# Shaping an antibody against neurotoxin LmNaTx34.2

The target is neurotoxin LmNaTx34.2 from Lychas mucronatus: DGYLMVRAGREKGCKIWCVINNEYCDKDCKLKGGNYGYCYFWKLACYCEGLPTSSPDIWTYEKNTCST

The starting antibody Fv, numbered sequentially along each chain: VH: QVQLVESGGGVVRPGRSLRLSCAASGFTVRSNSMNWVRQAPGKGLEWVAYIRKGSPFTYYRDSVKGRFTISRDDSKNTLYLQMNSLRTEDTAVYYCARIYYEEINEYNDIIYMDVWGLGTTVTVSS VL: DIVMTQSPLSLSVTPGEPASISCRSSQSLKRPRHPNLLDWYLQKPGHSPQLLIYLGSNRFSGVPDRFSGSGSGTEYTLKISRVEAEDVGVYYCMQLLQLPLTFGQGTKLEIK

The two are predicted to dock like this:
């Protein structure tokens, strides 16, 4: 479980951004093999359940390459 | 001792503008997410606007979008609500409130709205 | 928007007796790995709101232990084990799951 990470492009290494769009986060989570996704407003990021922390799609402090 | 004190309320006609101020002491507005919450006479609490700590990000309830602007001045440790095109339904006591935020780990946070101001009254009437 | 529905909207309690206030949300405020994103507030007559319970069940600093919060998902309860005169006011639940932040209608507590 964890926040979904952008895998390519200018935002690579950042969390996938959202404000209130739960459906967007859920769709992206399930496409990546997760069970359920939602938007966590307080981090402005999509959260995904059903993926291991080791997944390349899950953001962690150690994996962070976001340039803010 | 932490405190929030609002000012700038008053009686105005519809269509006019007011700017509310919220002076903070005991903490910095820059380091905290802040809100405005209002309460119409005899009614319940209604969230109005949010500004994120350390960021220009803001968000508004639909009924005030385009008319109200939340902002802060770090040098004065003060939060503002600029209210344009006021309507009678904007009549309320306006509170500013701090959201306490503490990151626990990559996943979880502690969040609550712990410090509230004293309120300032806005009356919009013809 | 998430609608918060409180019941009862008003109650009168004999001092020393318990009180219970319910709050229902139009969608779950609980995520499996996250806390319940719900606060309880008290607004005493003539005062601004004050935080009582955060994240569903945690008592805020300085709040007497006669106040407790419970519940999960869409159903939440605030209990006062022995009501005192100082507990008079209007109680609000508020969800913090998503914007706009929304409050229940309020529950006015009075002393018989």
């Amino acid at each position: 479980d964890g926040y979904l990470m952008v895998r390519a492009g200018r935002e690579k290494g950042c969390k996938i951004w959202c404000v209130i769009n739960n459906e967007y986060c859920d769709k992206d989570c399930k496409l990546k093999g997760g069970n359920y996704g939602y938007c966590y407003f307080w981090k402005l990021a999509c959260y995904c359940e059903g993926l291991p922390t080791s997944s390349p799609d899950i953001w962690t402090y150690e994996k962070n390459t976001c340039s803010t | 001792q932490v405190q929030l004190v609002e000012s700038g309320g008053g009686v105005v006609r519809p269509g006019r503008s007011l700017r509310l101020s919220c002076a903070a002491s005991g903490f910095t507005v820059r380091s905290n997410s802040m809100n405005w919450v209002r309460q119409a006479p005899g009614k319940g609490l209604e969230w109005v606007a949010y500004i994120r700590k350390g960021s220009p990000f803001t968000y508004y309830r639909d009924s005030v979008k385009g008319r109200f602007t939340i902002s802060r001045d770090d040098s004065k440790n003060t939060l503002y609500l600029q209210m344009n095109s006021l309507r009678t339904e904007d009549t309320a006591v306006y509170y500013c409130a701090r959201i306490y935020y503490e990151e626990i780990n990559e996943y979880n946070d502690i969040i609550y709205m712990d410090v509230w101001g004293l309120g300032t009254t806005v009356t919009v009437s013809s | 928007d998430i609608v918060m529905t409180q019941s009862p909207l008003s109650l009168s309690v004999t001092p020393g007796e318990p009180a219970s206030i319910s709050c229902r949300s139009s969608q779950s405020l609980k995520r499996p790995r996250h806390p319940n994103l719900l606060d309880w507030y008290l607004q005493k007559p003539g005062h601004s709101p004050q935080l009582l319970i955060y994240l569903g069940s945690n008592r805020f600093s300085g709040v007497p232990d006669r106040f407790s919060g419970s519940g999960s998902g869409t159903e939440y309860t605030l209990k006062i084990s022995r009501v005192e005169a100082e507990d008079v006011g209007v109680y609000y639940c508020m969800q913090l799951l998503q914007l706009p932040l929304t409050f229940g209608q309020g529950t006015k507590l009075e002393i018989k």

Every structure and binding outcome here is a prediction from a modelled interface, not a measurement.

## Variant 1

Q: Heavy-chain Arg52 hydrogen-bonds to the target's Trp42 backbone, while light-chain Arg33 and Leu97 only graze the toxin. Is heavy-chain R52Y with light-chain R33K and L97F a gain-of-affinity combination?

A: No, predicted affinity is about the same, so the starting design remains the template. Tyr52 keeps the backbone bond, which may explain the tolerance. Lys33 and Phe97 meet target Tyr47 and Tyr38, respectively.

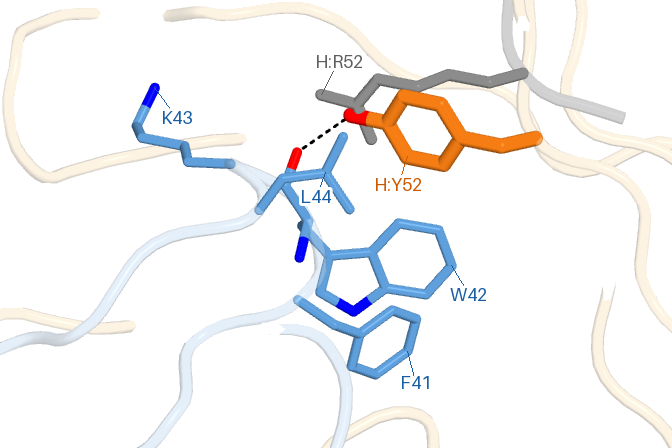
Heavy-chain R52Y beside target Trp42 and Leu44, with the old side chain gray, the new one orange and target residues blue. Only one of the repeated predictions is pictured each time, with dashes for its possible hydrogen bonds; the discussion ignores those that don't recur across predictions.

## Variant 2

Q: Heavy-chain Glu103 forms a salt bridge with target Lys43, and light-chain Pro32 rests on target Glu49. Are heavy-chain E103L and light-chain P32H likely to reinforce the interaction?

A: No, it is predicted to stay much as it is. Leu103 keeps only packing against the lysine, while His32 hydrogen-bonds to target Glu49. Loss and gain may cancel.

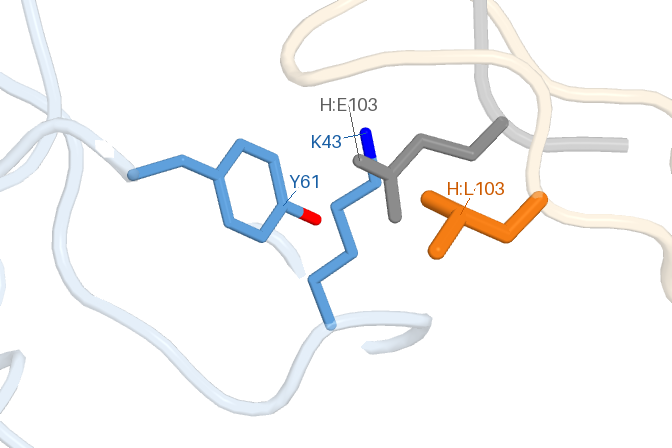
Heavy-chain E103L beside target Lys43 and Tyr61.

## Variant 3

Q: Heavy-chain Phe57 and light-chain Leu99 both lean on target Phe41. Do heavy-chain F57L and light-chain L99F make the binder stick better?

A: No, predicted binding stays roughly where it was. Leu57 adds target Leu44 and Phe99 adds target Trp42, but hydrogen bonds lost elsewhere may offset that packing.

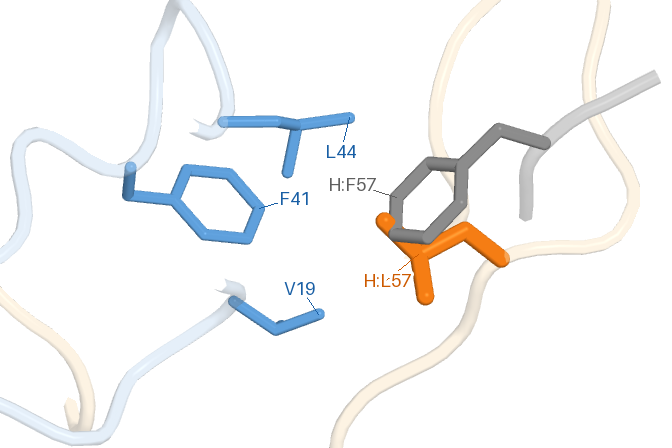
Heavy-chain F57L beside target Val19, Phe41 and Leu44.

## Variant 4

Q: Light-chain Leu99, in CDR-L3, touches target Phe41. How does L99I alone alter recognition?

A: Predicted recognition improves, and this variant becomes the template. Ile99 keeps target Phe41 and also reaches target Ile20. Branching closer to the backbone probably fits this hydrophobic patch better, with no added bulk.

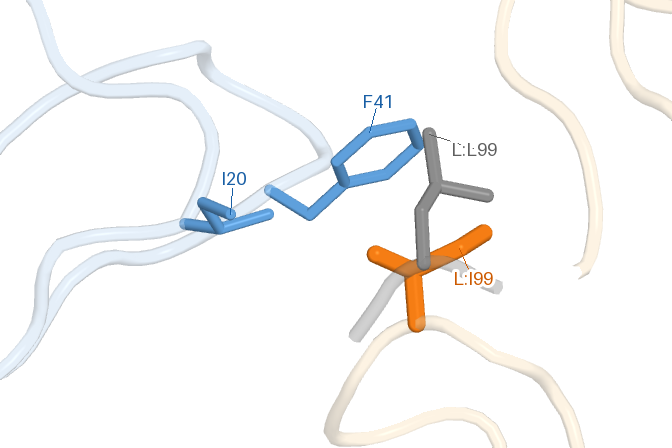
Light-chain L99I beside target Ile20 and Phe41.

## Variant 5

Q: The heavy chain's own Ile99, in CDR-H3, lies against target Trp42. Does binding get worse or better with heavy-chain I99T?

A: Most likely neither, by the prediction. The smaller, more polar threonine still touches the ring, which apparently suffices.

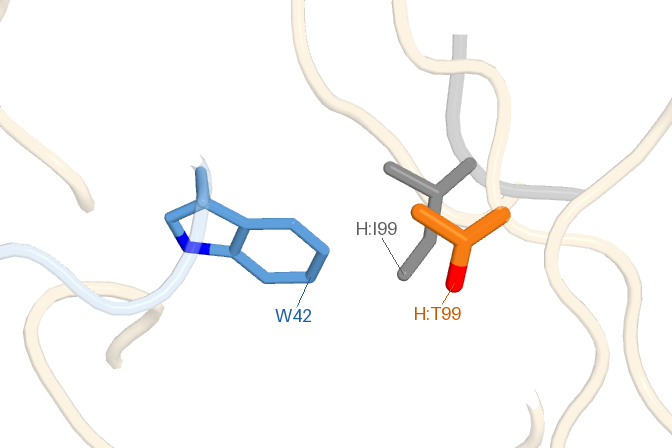
Heavy-chain I99T beside target Trp42.

## Variant 6

Q: Heavy-chain Asp109 hydrogen-bonds to target Tyr40, which light-chain Leu37 also touches. Do heavy-chain D109Y and light-chain L37W bring a gain in affinity?

A: No, computed affinity is essentially unchanged. Both new rings meet target Tyr40, and Trp37 also reaches target Trp42. Aromatic packing may merely repay the lost hydrogen bond.

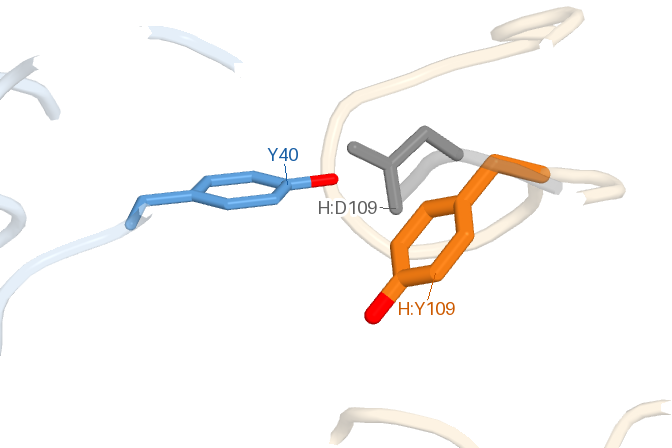
Heavy-chain D109Y beside target Tyr40, with the old binder laid onto the new pose.

## Variant 7

Q: Heavy-chain Glu103 pairs with target Lys43 and hydrogen-bonds to target Tyr61. Is E103D likely to reinforce the interaction?

A: No, the prediction leaves it about as it is. Aspartate loses some packing but keeps both polar links, suggesting that the exact length of this acid matters little.

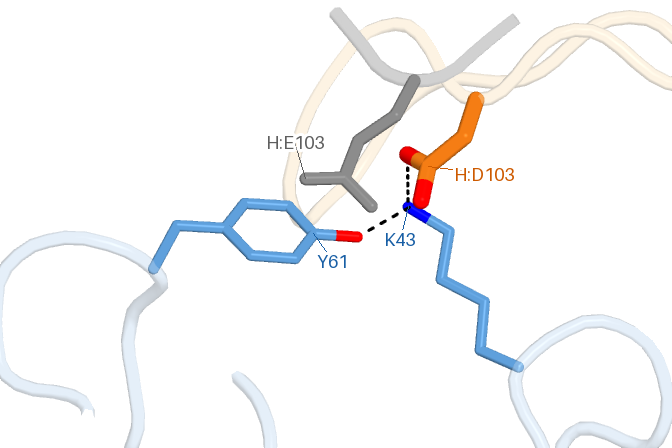
Heavy-chain E103D beside target Lys43 and Tyr61.

## Variant 8

Q: Heavy-chain Asn105 skims target Lys43 and Tyr61, and light-chain His34, in CDR-L1, hydrogen-bonds to target Tyr3 and Tyr38. Do heavy-chain N105Y and light-chain H34I make the binder stick better?

A: No, predicted binding is worse. The Tyr105 backbone bonds to target Lys43, and Ile34 lies against target Tyr40 and Tyr47. Isoleucine cannot replace histidine's hydrogen bonds, a plausible cost, though heavy-chain Phe57 also loses its hydrophobic contacts.

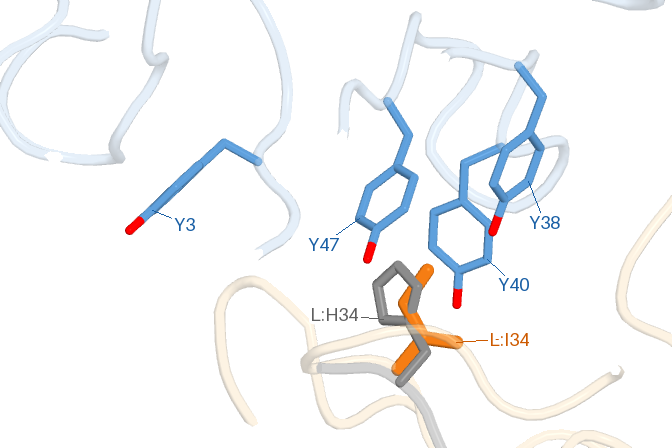
Light-chain H34I among target Tyr3, Tyr38, Tyr40 and Tyr47.

## Variant 9

Q: Light-chain Arg31 rests on target Tyr38, a hydrogen-bond partner of light-chain His34. How do R31M and H34I together alter recognition?

A: Modelled recognition worsens. Both new side chains touch target Tyr40, but the histidine's bonds vanish again. Two setbacks sharing H34I suggest that these tyrosines want a polar partner, although neither variant isolates the mutation.

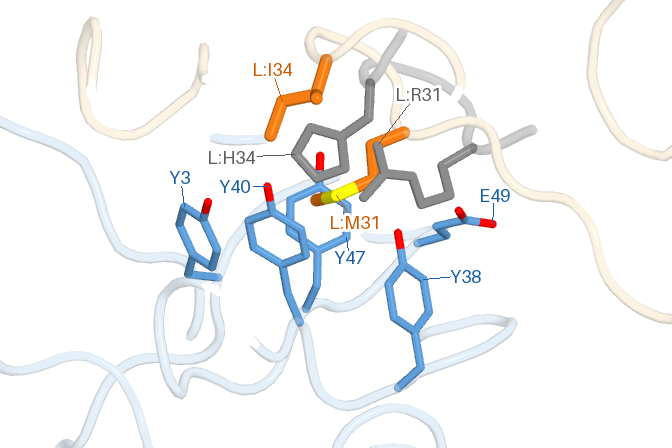
Light-chain H34I and R31M among target Tyr3, Tyr38, Tyr40 and Tyr47.

## Variant 10

Q: Light-chain Leu96 touches target Trp42 and hydrogen-bonds to it through its own backbone. Does binding get worse or better with L96M?

A: Neither is expected. Methionine preserves both interactions, probably because it is similarly hydrophobic and the bond needs no particular side chain.

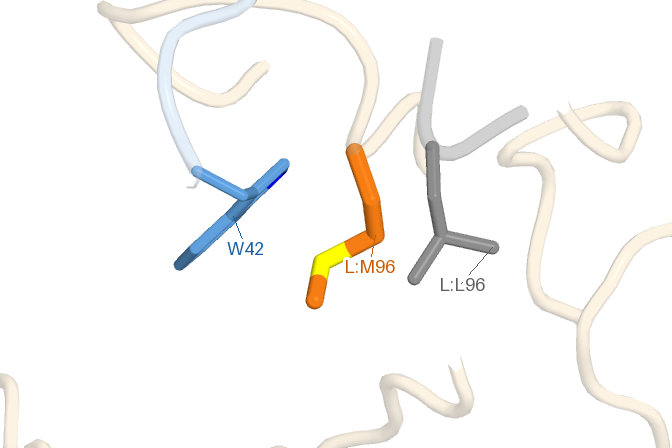
Light-chain L96M beside target Trp42.

## Variant 11

Q: Heavy-chain Glu106 contacts target Trp59 and Tyr61, bonding to the latter's backbone, while light-chain Leu101 hardly reaches target Trp42. Are heavy-chain E106P and light-chain L101F a gain-of-affinity pair?

A: Yes, predicted affinity improves, and both mutations enter the template. Phe101 settles against target Phe41 and Trp42, whereas Pro106 only brushes target Tyr3 and Lys43. Either aromatic packing or a stiffer CDR-H3 could be responsible, and this variant cannot separate them.

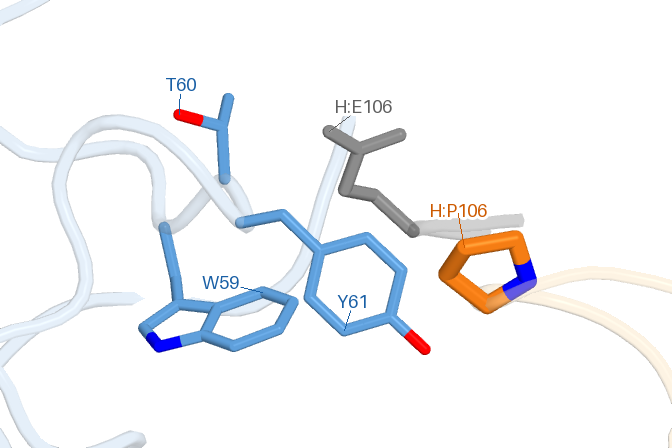
Heavy-chain E106P near target Trp59, Thr60 and Tyr61.

## Variant 12

Q: Light-chain Arg31 still lies on target Tyr38. Is R31Y likely to reinforce the interaction?

A: No, its computed strength barely moves. Tyr31 spans target Tyr36 and Tyr38, but light-chain Gln98 loses its hydrogen bond to target Asn22, perhaps cancelling the benefit.

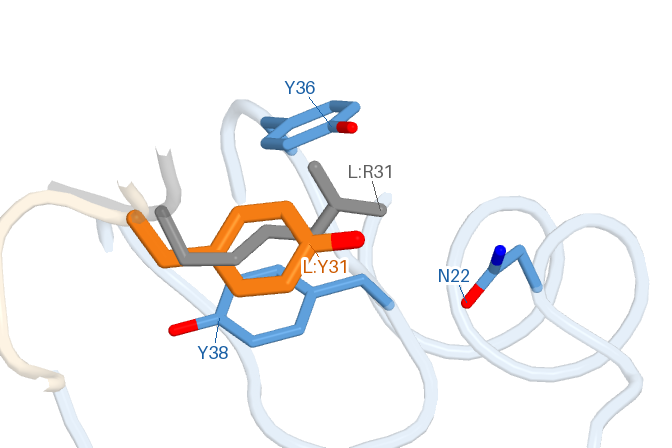
Light-chain R31Y with target Asn22, Tyr36 and Tyr38.

## Variant 13

Q: Heavy-chain Glu103 holds its salt bridge to target Lys43, and light-chain Arg31 its contact with target Tyr38. Do heavy-chain E103F and light-chain R31F make the binder stick better?

A: No, predicted binding is far worse. The complex cannot be modelled reliably, so contacts offer no explanation. Leucine at heavy-chain 103 and tyrosine at light-chain 31 are tolerated in earlier variants, so losing either charge alone seems an insufficient reason.

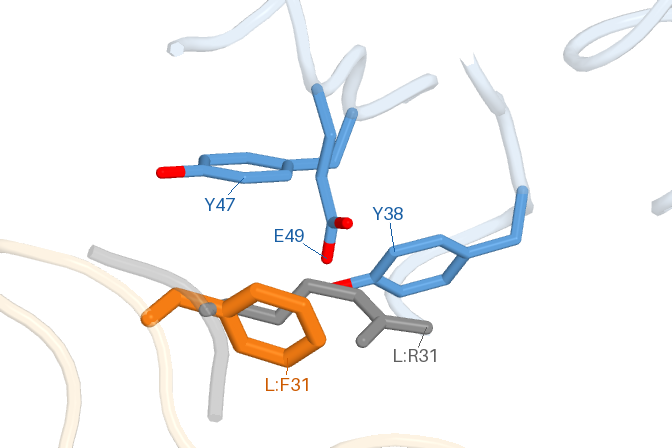
Light-chain R31F near target Tyr38, Tyr47 and Glu49, with the old binder laid onto the new pose.

## Variant 14

Q: Light-chain Phe101 sits against target Phe41 and Trp42. How does the reversion F101L alter recognition?

A: Predicted recognition is about the same, and the template keeps Phe101. Leucine gives up most of that packing at little cost, which points to heavy-chain Pro106 as the likelier source of the gain in variant 11.

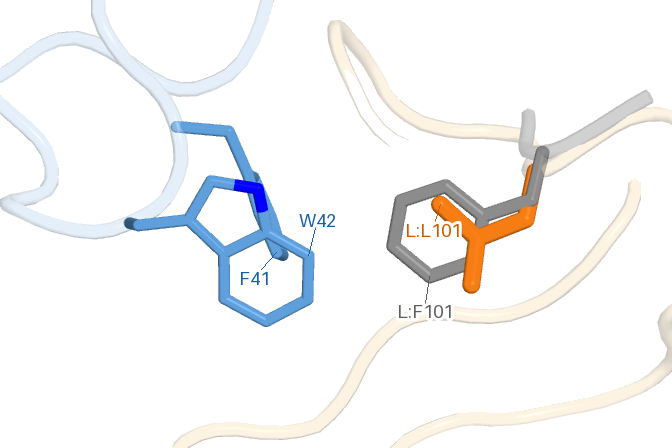
Light-chain F101L beside target Phe41 and Trp42.

## Variant 15

Q: In the heavy chain, Arg52 bonds to the target's Trp42 backbone, Pro106 makes only glancing contact, and Asp109 links to target Tyr40 and Lys43. Does binding get worse or better with R52V, P106D and D109Y?

A: Far worse, by the prediction. Asp106 forms salt bridges with target Lys15 and Lys43, and Tyr109 bonds to target Tyr3. However, Val52 makes no lasting contact, and heavy-chain Phe57 loses its packing. New polar links apparently cannot compensate for a loosened CDR-H2 and the missing proline.

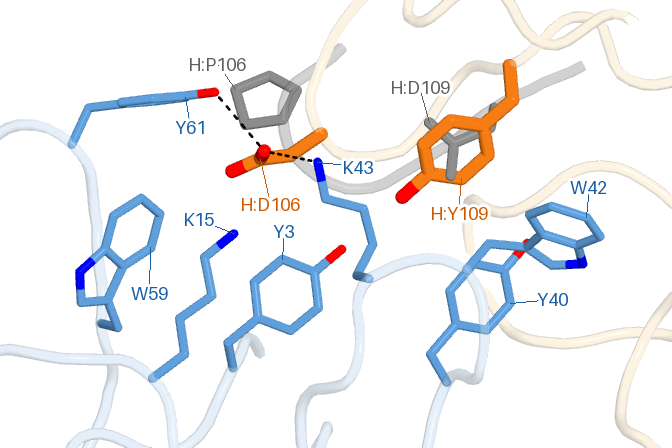
Heavy-chain P106D and D109Y among target Tyr3, Lys15, Tyr40, Lys43 and Tyr61.

## Variant 16

Q: Heavy-chain Ser33 grazes target Trp42, heavy-chain Pro106 skims target Tyr3, and heavy-chain Tyr107 leans on target Tyr47. Do S33L, P106D and Y107L bring a gain in affinity?

A: No, they reduce predicted affinity. Leu33 still scarcely meets the tryptophan, Asp106 engages target Tyr3, and Leu107 keeps target Tyr47. Removing the proline may contribute, as may the loss of heavy-chain Arg52's hydrogen bond and heavy-chain Phe57's packing.

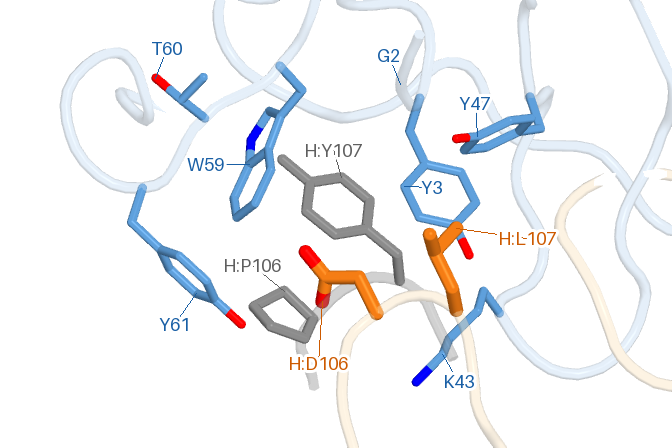
Heavy-chain P106D and Y107L among target Tyr3, Lys43, Tyr47 and Tyr61.

## Variant 17

Q: Heavy-chain Pro106 and light-chain Leu97 touch the toxin lightly, while light-chain Phe101 meets target Phe41 and Trp42. Is heavy-chain P106E with light-chain L97M and F101L likely to reinforce the interaction?

A: No, it is predicted to be undermined, even though Glu106 contacts target Trp59, Thr60 and Tyr61, and Met97 reaches target Tyr38. Since F101L alone is neutral, losing the proline is the leading suspect, although L97M is not ruled out.

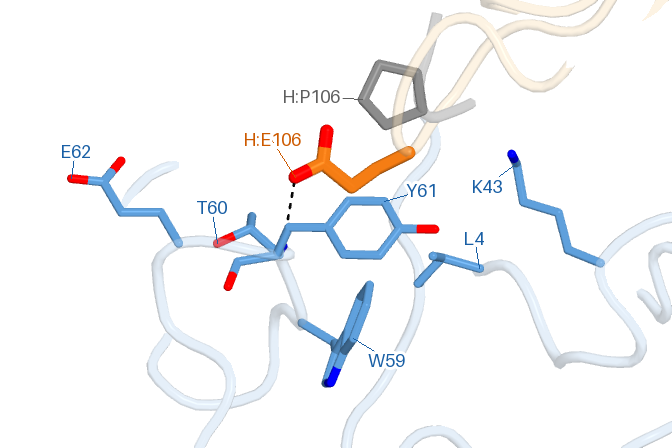
Heavy-chain P106E near target Trp59, Thr60 and Tyr61.

## Variant 18

Q: Heavy-chain Ser33, in CDR-H1, and light-chain Leu97 sit at the fringe of target Trp42, while heavy-chain Asn108 has no stable target partner. Do heavy-chain S33H and N108D with light-chain L97V make the binder stick better?

A: Yes, predicted binding improves, and all three join the template. His33 now lies against target Trp42, while Asp108 stays unengaged and Val97 only brushes target Phe41. A flat ring may suit the tryptophan better than serine or leucine does, but no mutation here can take sole credit.

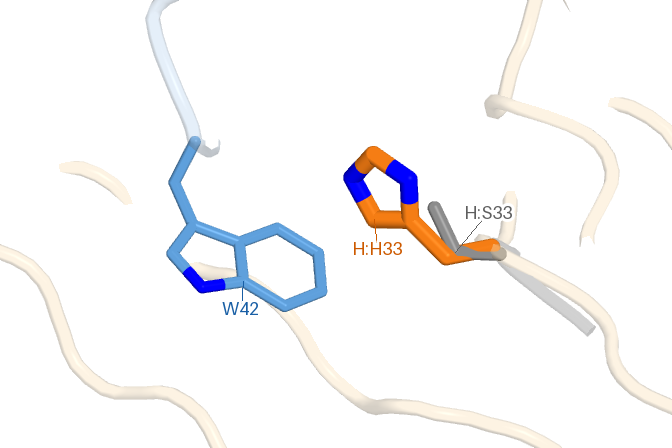
Heavy-chain S33H beside target Trp42.

## Variant 19

Q: Heavy-chain Arg52 bonds to the backbone of target Trp42, a residue that heavy-chain Ile111 and light-chain Leu96 also touch. How do heavy-chain R52F and I111L with light-chain L96I alter recognition?

A: Predicted recognition worsens greatly. All three new side chains touch the tryptophan, but Phe52 cannot donate the hydrogen bond, and heavy-chain Phe57 leaves target Val19 and Phe41. Tyrosine keeps that bond in variant 1, suggesting that a donor matters, though the other mutations may share the blame.

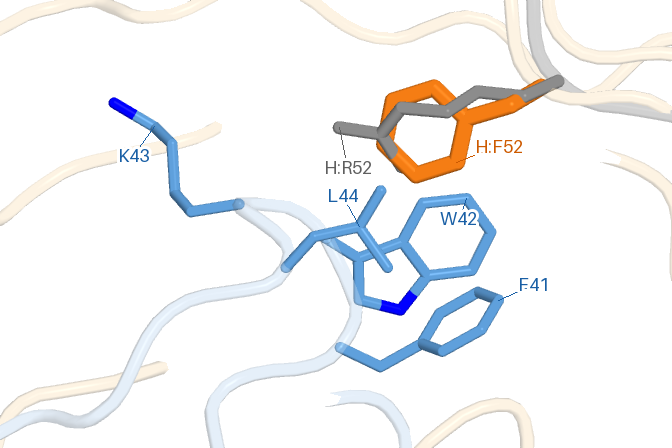
Heavy-chain R52F beside target Trp42 and Leu44.

## What the target wants

The best design is variant 18, predicted to bind far better than the start, with a confidently modelled interface. It carries heavy-chain S33H, E106P and N108D, and light-chain L97V, L99I and L101F.

Its sequence: VH: QVQLVESGGGVVRPGRSLRLSCAASGFTVRSNHMNWVRQAPGKGLEWVAYIRKGSPFTYYRDSVKGRFTISRDDSKNTLYLQMNSLRTEDTAVYYCARIYYEEINPYDDIIYMDVWGLGTTVTVSS VL: DIVMTQSPLSLSVTPGEPASISCRSSQSLKRPRHPNLLDWYLQKPGHSPQLLIYLGSNRFSGVPDRFSGSGSGTEYTLKISRVEAEDVGVYYCMQLVQIPFTFGQGTKLEIK

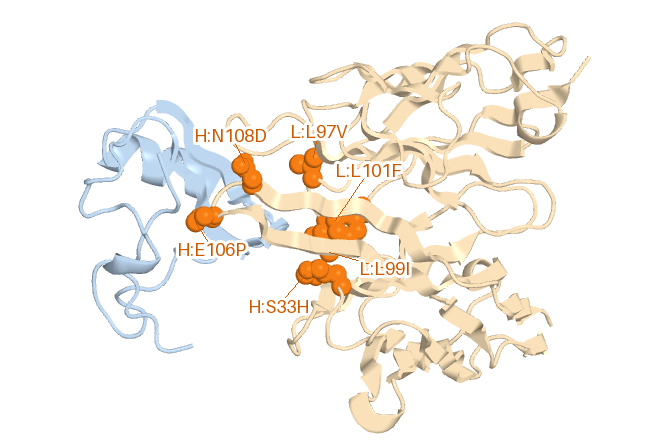
The final complex, with the target pale blue, the binder pale orange and side chains that differ from the start as orange spheres.

The predictions favor surrounding target Phe41 and Trp42 with rings and hydrophobic side chains: heavy-chain His33, Tyr50, Phe57, Ile99, Tyr101 and Ile111, and light-chain Leu96, Ile99 and Phe101. Fit seems to count for more than size, with isoleucine at light-chain 99 the clearest example.

Around that core, they favor a hydrogen-bond donor at heavy-chain 52 for the target's Trp42 backbone, and histidine at light-chain 34 for target Tyr3 and Tyr38. In CDR-H3, proline at heavy-chain 106 appears preferable to an acid, even one that makes more contacts. Acids at heavy-chain 103 and 109 suit target Lys43 and Tyr40, though each is replaceable in some combinations.

The predictions argue against purely hydrophobic side chains at heavy-chain 52 or light-chain 34, and against paired phenylalanines at heavy-chain 103 and light-chain 31, although that evidence comes from combined mutations. They also disfavor changes that pull heavy-chain Phe57 away from both target Val19 and Phe41.